The target is a viral endolysin: MSSLMCMALVIFSEARGEPLKGKQAVAEVVATRSIEWNKDVCGVIYQKGQFTGIRNVKPPKEGTPARKEWEDCHAIAKKYVHDEKAVTKYKVKRPTNFTNRALYFNRGSSCSNGNYKITKIGNHVFCR

The starting binder is a nanobody (VHH), numbered sequentially along its chain: QVQLVQSGGGLVQAGGSLRLSCAASVRTFSNYQLGWYRQAPGKQRELVADIGLLGYTFYADSGKGRFTISRDNAKNTVYLQMNRLKPEDTAVYYCHALGPDNPGNPAWGQGTQVTVSS

Folding the sequences together gives this model.
């Protein structure tokens, strides 16, 4: 599975219904983890105990109501992943910094596990 | 599980400096993200600084410009240099270590009291 597909899947799974900035913020967390933990995008996303809701998420079929939001998530993901043919160490980009290098997020206004609150975007709080 | 042993706290006058140390009992120390948190009485624990596997640092606003995190992989040790200390820096300071395979389950040190008198 490509880094682009993995990024699109996590945005769709974790930020469906969120505003653009909220979707970009999720992409930022994955990219930051990729760089700081030295893992590719799919390695970050399928890491044990992380993003558990993604396991049963598939791209919506063409012509279905959810397909438009999927395509929006896929287009956002392109901004955070290099072309697969690019010669780069991490295959990620960080064109935005809305989250100030957050490593975690959860729904609500308070960070889980005693993590440091950075900001709230949409329905998620972003943490480090 | 990683064991973390802290040292270097104590009482200091405002404007002074302290260096905190945290030694880890692991063979793969270089694979860990390391950090320092603090908890003042009646407050939630908060991040002070962390440092990644590749040396990237992050500083919370409260100590930015005054505090420096560093690591020595040869000694399995992470440090927090705290300069220009203020009474509001008074807290128990905890080091923390996070392995790349379980990022939601960090190990914590025992805590070190830092007290800054006015």
């Amino acid at each position: 599975m490509s880094s682009l597909m993995c990024m699109a899947l996590v945005i769709f799974s974790e930020a469906r219904g969120e505003p653009l900035k909220g979707k970009q913020a999720v992409a930022e967390v994955v990219a930051t983890r990729s760089i700081e933990w030295n893992k590719d995008v799919c390695g970050v996303i399928y890491q044990k105990g992380q993003f558990t809701g993604i396991r049963n998420v598939k791209p919506p079929k063409e012509g279905t109501p959810a397909r438009k939001e999927w395509e929006d998530c896929h287009a956002i993901a392109k901004k955070y992943v290099h072309d697969e043919k690019a010669v780069t160490k991490y295959k990620v980009k960080r064109p935005t910094n809305f989250t100030n290098r957050a490593l975690y997020f959860n729904r609500g206004s308070s960070c889980s596990n005693g993590n440091y609150k950075i900001t709230k975007i949409g329905n998620h709080v972003f943490c480090r | 599980q990683v064991q973390l042993v802290q040292s270097g706290g104590g009482l200091v006058q405002a404007g002074g400096s302290l260096r905190l140390s945290c030694a880890a009992s692991v063979r793969t120390f270089s694979n860990y993200q390391l950090g320092w948190y603090r908890q003042a009485p009646g407050k939630q624990r908060e991040l002070v600084a962390d440092i990644g596997l590749l040396g990237y640092t992050f500083y919370a606003d409260s100590g930015k410009g005054r505090f420096t995190i560093s690591r020595d992989n040869a000694k399995n040790t992470v440090y927090l240099q705290m300069n220009r200390l203020k009474p509001e820096d008074t807290a128990v300071y905890y080091c923390h270590a996070l392995g790349p395979d379980n990022p939601g389950n960090p190990a914590w040190g025992q805590g070190t009291q830092v007290t800054v008198s006015s």

All structures and binding outcomes here are computed predictions, not measurements.

## Mutant 1: T57→Q/D101→N

T57 in CDR2 made a backbone hydrogen bond to target R101. D101 in CDR3 formed a salt bridge with target K39 and a backbone hydrogen bond to Q47. As a result of T57→Q/D101→N, predicted affinity was neither gained nor lost, and the starting design remained the baseline.

Q57 kept its bond, which needed no particular side chain. N101 made no lasting contact, suggesting that the salt bridge had contributed little.

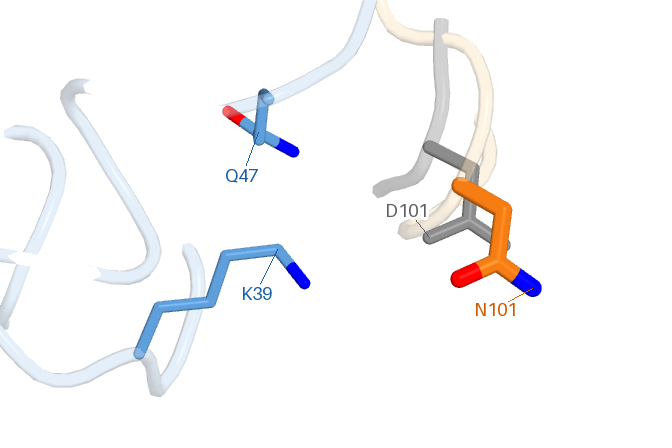
D101→N beside target K39 and Q47, with the old side chain gray, the new one orange and target residues blue. Throughout, dashed lines are the polar contacts of just the one model drawn; the description keeps to bonds found in a majority of the models.

## Mutant 2: L53→M/G104→A

L53 in CDR2 grazed target E36 and W37, while G104 in CDR3 grazed Q50 and N113. Introducing L53→M/G104→A gave tighter predicted binding, and this mutant became the baseline.

M53 packed against target W37, whereas A104 only brushed Q50. Flexible methionine may have fitted the indole ring better than branched leucine, although neither mutation was tested alone.

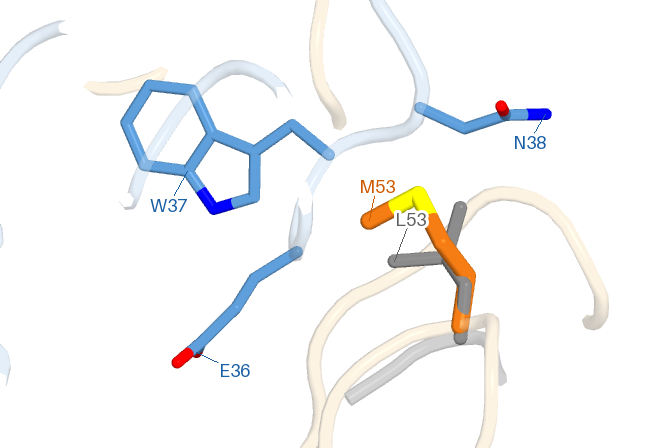
L53→M beside target E36, W37 and N38.

## Mutant 3: D50→Q

D50 in CDR2 formed a salt bridge with target R128. The predicted effect of D50→Q on binding was unfavorable, and the baseline stood.

The mutant could not be placed reliably on the target. Glutamine can hydrogen-bond but carries no charge, so losing the attraction to arginine was the likely cost.

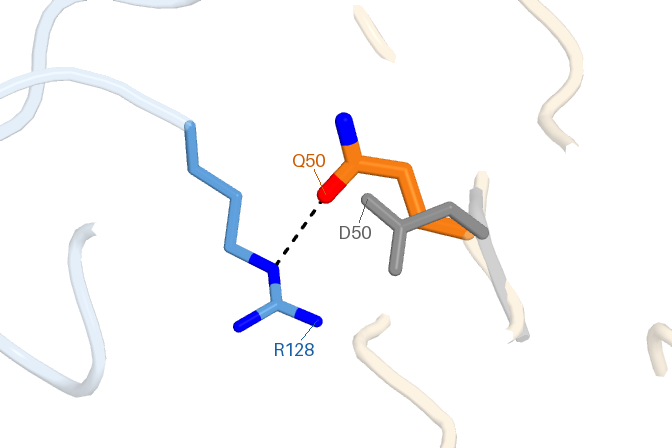
D50→Q beside target R128.

## Mutant 4: L98→D/A104→P

In CDR3, L98 lightly touched target W37 and Y104, and A104 lightly touched Q50. With L98→D/A104→P in place, the target was predicted to be engaged far worse than by the baseline, and both mutations were dropped.

No dependable binding pose emerged. A charge beside aromatic rings could have been costly, or proline could have distorted the loop.

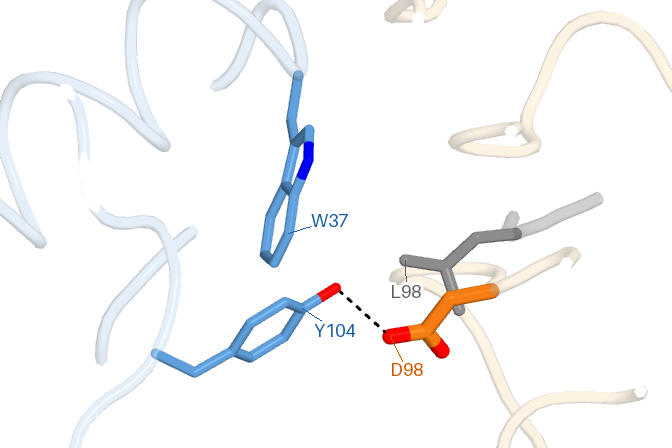
L98→D beside target W37 and Y104.

## Mutant 5: L54→F/F58→Y

In CDR2, L54 skimmed target I35 and N38, while F58 packed against N100, R101, Y116 and R128. As a result of L54→F/F58→Y, much predicted affinity was lost, so the baseline was kept.

The modelled complex was too uncertain to interpret, and this pair alone could not show whether the new ring or the added hydroxyl was responsible.

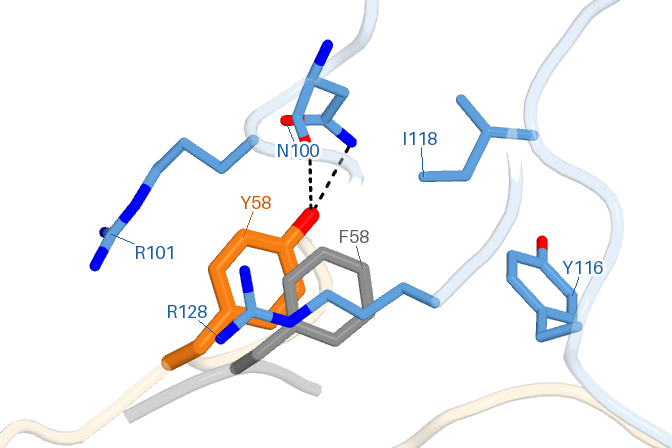
F58→Y among target N100, R101, Y116, I118 and R128.

## Mutant 6: Q33→I/F58→D

Q33 in CDR1 hydrogen-bonded to target W37, and F58 lay against N100, R101, Y116 and R128. Introducing Q33→I/F58→D gave far looser predicted binding, and neither mutation was kept.

There was no trustworthy pose. Isoleucine's side chain cannot hydrogen-bond, and aspartate lacks phenylalanine's broad face, so either loss might have mattered. Nearby target arginines were apparently not enough to rescue the pair.

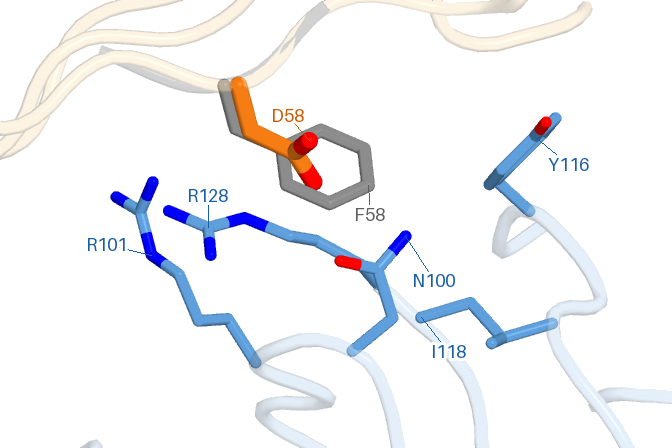
F58→D, laid onto the earlier design's pose, among target N100, R101, Y116, I118 and R128.

## Mutant 7: F58→M/N102→H

F58 occupied the same target patch, and N102 in CDR3 made glancing contact with target Q47. The predicted effect of F58→M/N102→H was strongly unfavorable, leaving the baseline unchanged.

Placement was again uncertain. Methionine is hydrophobic but lacks a flat ring to lay against arginine and tyrosine. That may explain the loss, though H102 could have contributed.

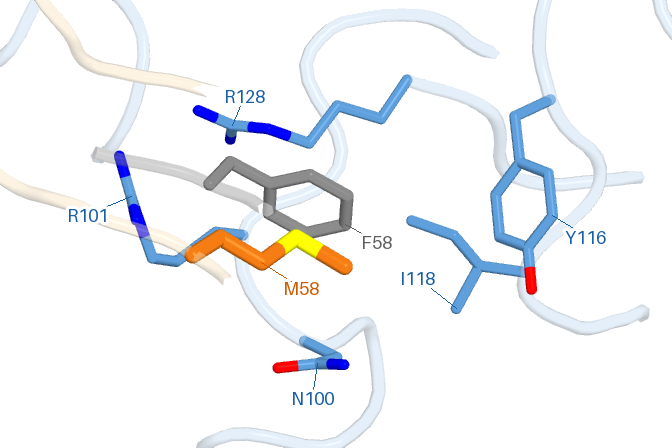
F58→M among target N100, R101, Y116, I118 and R128.

## Mutant 8: F58→Y

F58, packed against target N100, R101, Y116 and R128, was now changed alone. With F58→Y in place, the target was predicted to be engaged about as well as by the baseline, which was retained.

Y58 hydrogen-bonded to the backbone of target N100 and kept the packing except against Y116, perhaps an even trade. Since tyrosine was tolerated, mutant 5's loss probably came from L54→F or from the combination.

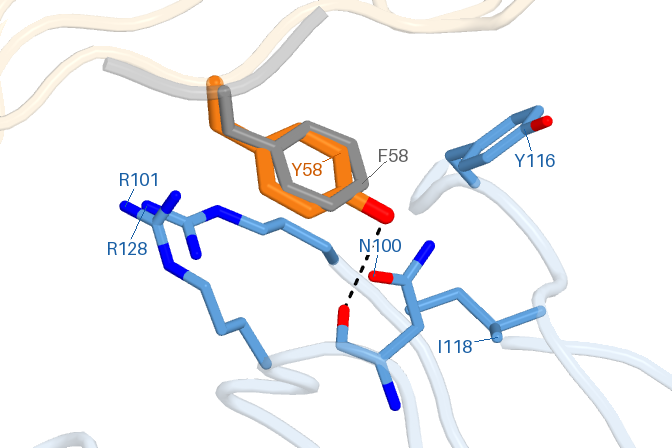
F58→Y among target N100, R101, Y116, I118 and R128.

## Mutant 9: G52→S

G52 in CDR2 had no persistent contact with the target. As a result of G52→S, a great deal of predicted affinity was gained, and this mutant became the baseline.

S52 packed against target E36 and hydrogen-bonded to its backbone. The gain belonged to this one mutation: a small, neutral, polar side chain probably filled unused space and anchored the loop at the target's helix.

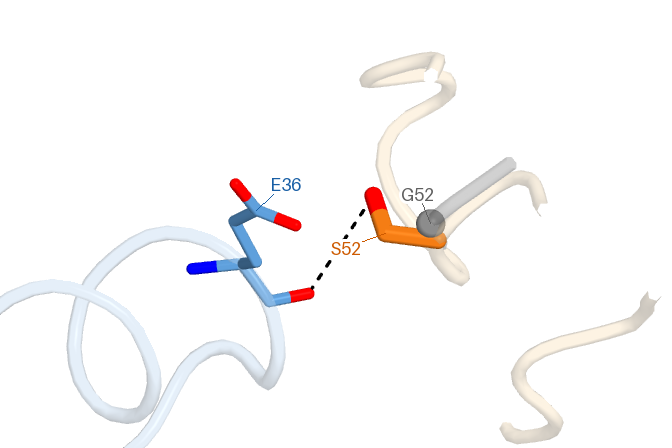
G52→S beside target E36.

## Mutant 10: L98→V/P100→Y

In this baseline's CDR3, L98 packed against target W37, and P100 made a backbone hydrogen bond to Q47. Introducing L98→V/P100→Y gave looser predicted binding, so both were discarded.

Y100 kept the backbone bond, packed against target W37, K39 and Q47, and hydrogen-bonded to the backbone of G43. The shorter V98 lost W37 and only grazed Y104. Tyrosine's added contacts may not have repaid the loss of leucine's packing or proline's rigidity.

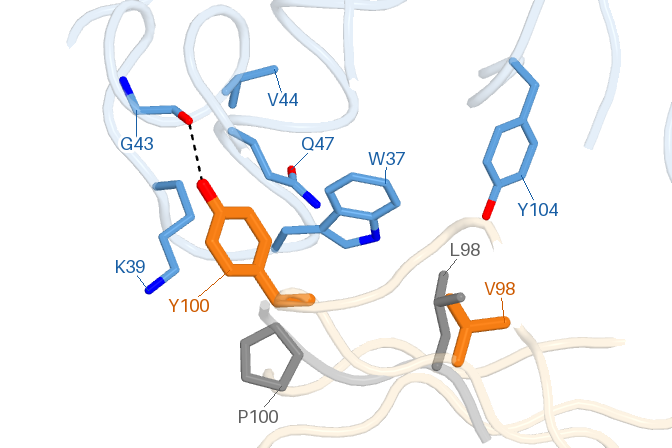
P100→Y/L98→V among target W37, K39, G43, V44, Q47 and Y104.

## Mutant 11: Y56→E/P100→W

Y56 in CDR2 rested against target I35 and E36, while the backbone of P100 bonded to Q47. The predicted effect of Y56→E/P100→W was strongly unfavorable, and the baseline held.

No reliable pose was found. Glutamate would have replaced a packing ring with a charge repelled by target E36, and tryptophan may have crowded CDR3. Their effects could not be separated.

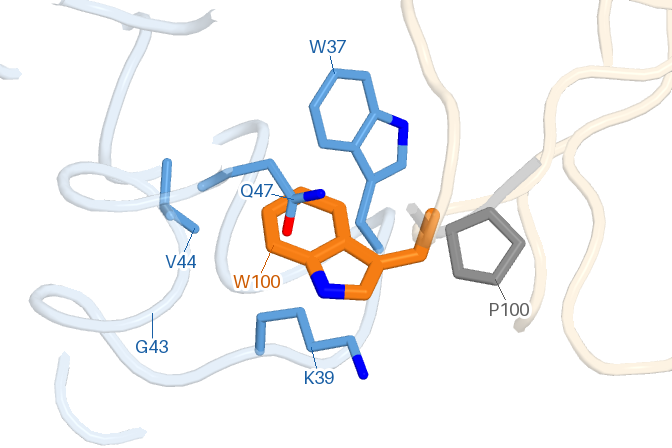
P100→W among target W37, K39, G43, V44 and Q47.

## Mutant 12: L54→R/G99→D

L54 now packed against target N38, and G99 in CDR3 had no stable target contact. With L54→R/G99→D in place, the target was predicted to be engaged better than by the baseline, and both mutations were carried forward.

R54 kept the N38 packing and added a hydrogen bond to the backbone of target I35, a role suited to its long, polar-tipped side chain. D99 made no steady contact, but binder P100 gained packing against W37 and binder D101 gained a salt bridge with K39. The benefit could have come from the new bond, a subtly reshaped CDR3, or both.

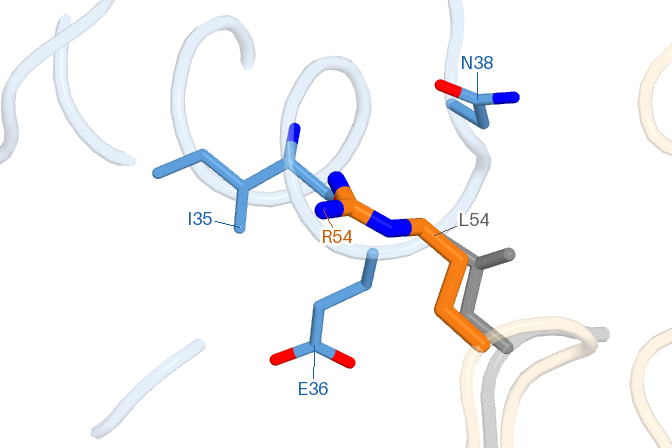
L54→R beside target I35, E36 and N38.

## Mutant 13: L98→H

L98 sat against target W37. As a result of L98→H, predicted affinity was lost, and the baseline stayed.

H98 still packed against W37, so the contacts did not explain the drop. A polar ring may simply have suited this aromatic neighborhood less well than leucine.

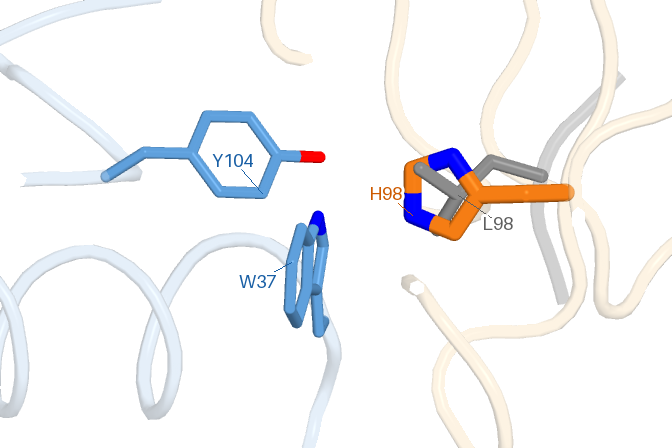
L98→H beside target W37 and Y104.

## Mutant 14: D101→E/P103→Y

D101 paired with target K39, and P103 in CDR3 packed against W37, Q47 and Q50. Introducing D101→E/P103→Y left predicted binding about steady, so the baseline was retained.

E101 preserved the salt bridge. Y103 packed against target R33, W37, Q50 and Y104 and hydrogen-bonded to Q50, but gave up Q47. Binder F58 also picked up target I118. The contacts did not reveal why this broader packing brought no gain.

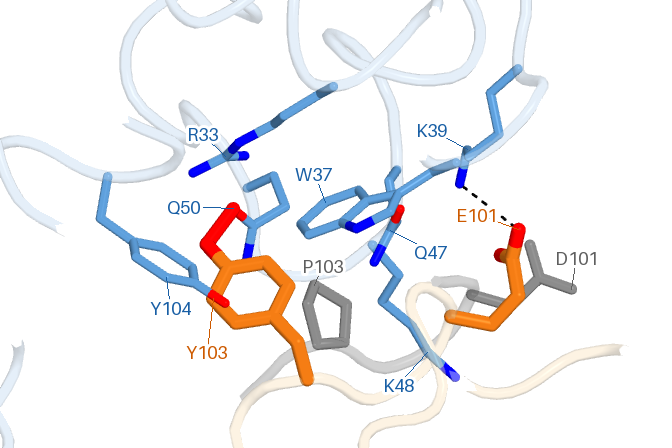
P103→Y/D101→E among target R33, W37, K39, Q47, K48, Q50 and Y104.

## Mutant 15: D50→S/S52→D

D50 formed its salt bridge with target R128, and S52 packed against E36 and bonded to its backbone. The predicted effect of D50→S/S52→D was strongly unfavorable, and neither mutation was adopted.

S50 hardly reached R128. D52 still packed against E36, but lost the hydrogen bond and brought like charges together. Binder M53, R54 and Y56 also lost their packing against target W37, N38 and I35, respectively. Moving the negative charge probably exchanged attraction for repulsion and unsettled CDR2.

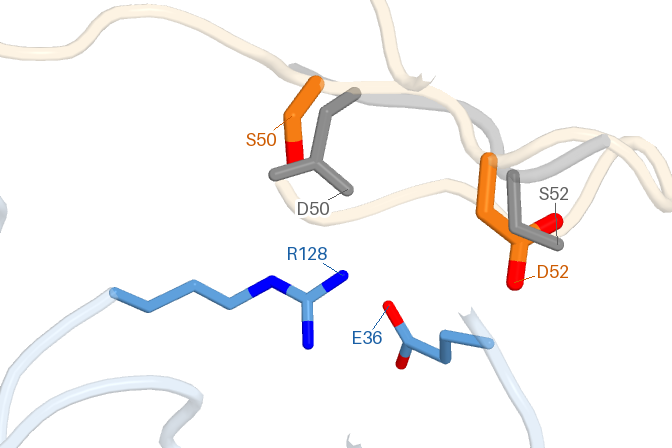
S52→D/D50→S beside target E36 and R128.

## Mutant 16: D101→K/P103→F

D101 was salt-bridged to target K39, and P103 lay against W37, Q47 and Q50. With D101→K/P103→F in place, the target was predicted to be engaged about as well as by the baseline, which stayed.

K101 lost the salt bridge but made a backbone hydrogen bond to target Q47. F103 packed against R33, W37, Q50 and Y104, and binder F58 again reached I118. Together with mutants 1 and 14, this suggested that charge at binder position 101 mattered little.

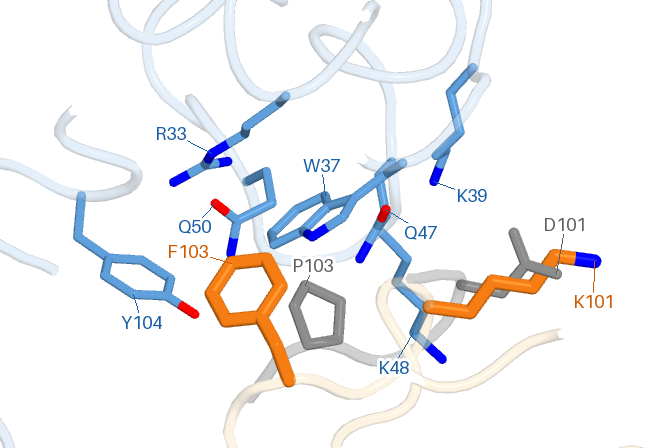
P103→F/D101→K among target R33, W37, K39, Q47, K48, Q50 and Y104.

## What the predictions favored

The best design was mutant 12, carrying G52→S/L53→M/L54→R/G99→D/G104→A. It was predicted to bind far better than the starting nanobody, with a confidently modelled interface.

Final sequence: QVQLVQSGGGLVQAGGSLRLSCAASVRTFSNYQLGWYRQAPGKQRELVADISMRGYTFYADSGKGRFTISRDNAKNTVYLQMNRLKPEDTAVYYCHALDPDNPANPAWGQGTQVTVSS

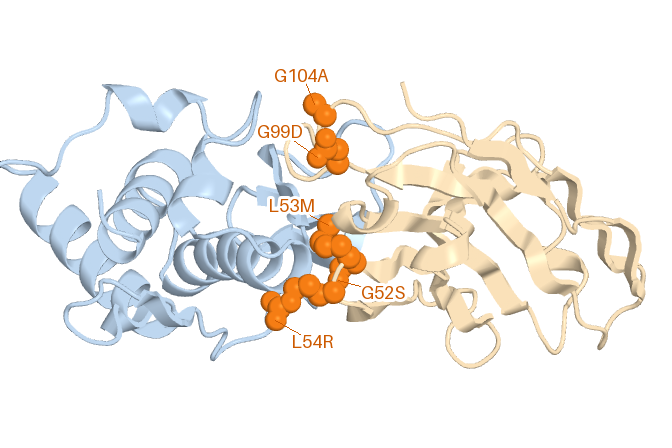
The whole final complex, with the target pale blue, the binder pale orange and side chains differing from the start as orange spheres.

The predictions favored a close fit around target I35 to N38. The clearest gain came from a small, neutral hydrogen-bonding residue at binder position 52. Methionine at 53 and arginine at 54 accompanied further gains, while Y56 covered target I35 and E36. Target W37 was a hub, hydrogen-bonded by binder Q33 and surrounded by M53, L98, P100 and P103. Leucine at 98 was preferred to histidine, and the pairs containing valine or aspartate there also fared worse.

At the neighboring patch, the models favored an acid at binder position 50 for target R128, and phenylalanine or tyrosine at 58 against N100, R101 and R128. Framework residues L47, A60 and D61 supported this patch at target Y116. Binder positions 57, 101 and 103 tolerated the changes tried, without improving.

The predictions argued against neutralizing D50 or putting a polar residue at 98. On the weaker evidence of paired mutations, they also argued against removing the ring at 58, placing acids at 52 or 56 near target E36, and putting large aromatics at 54 or 100.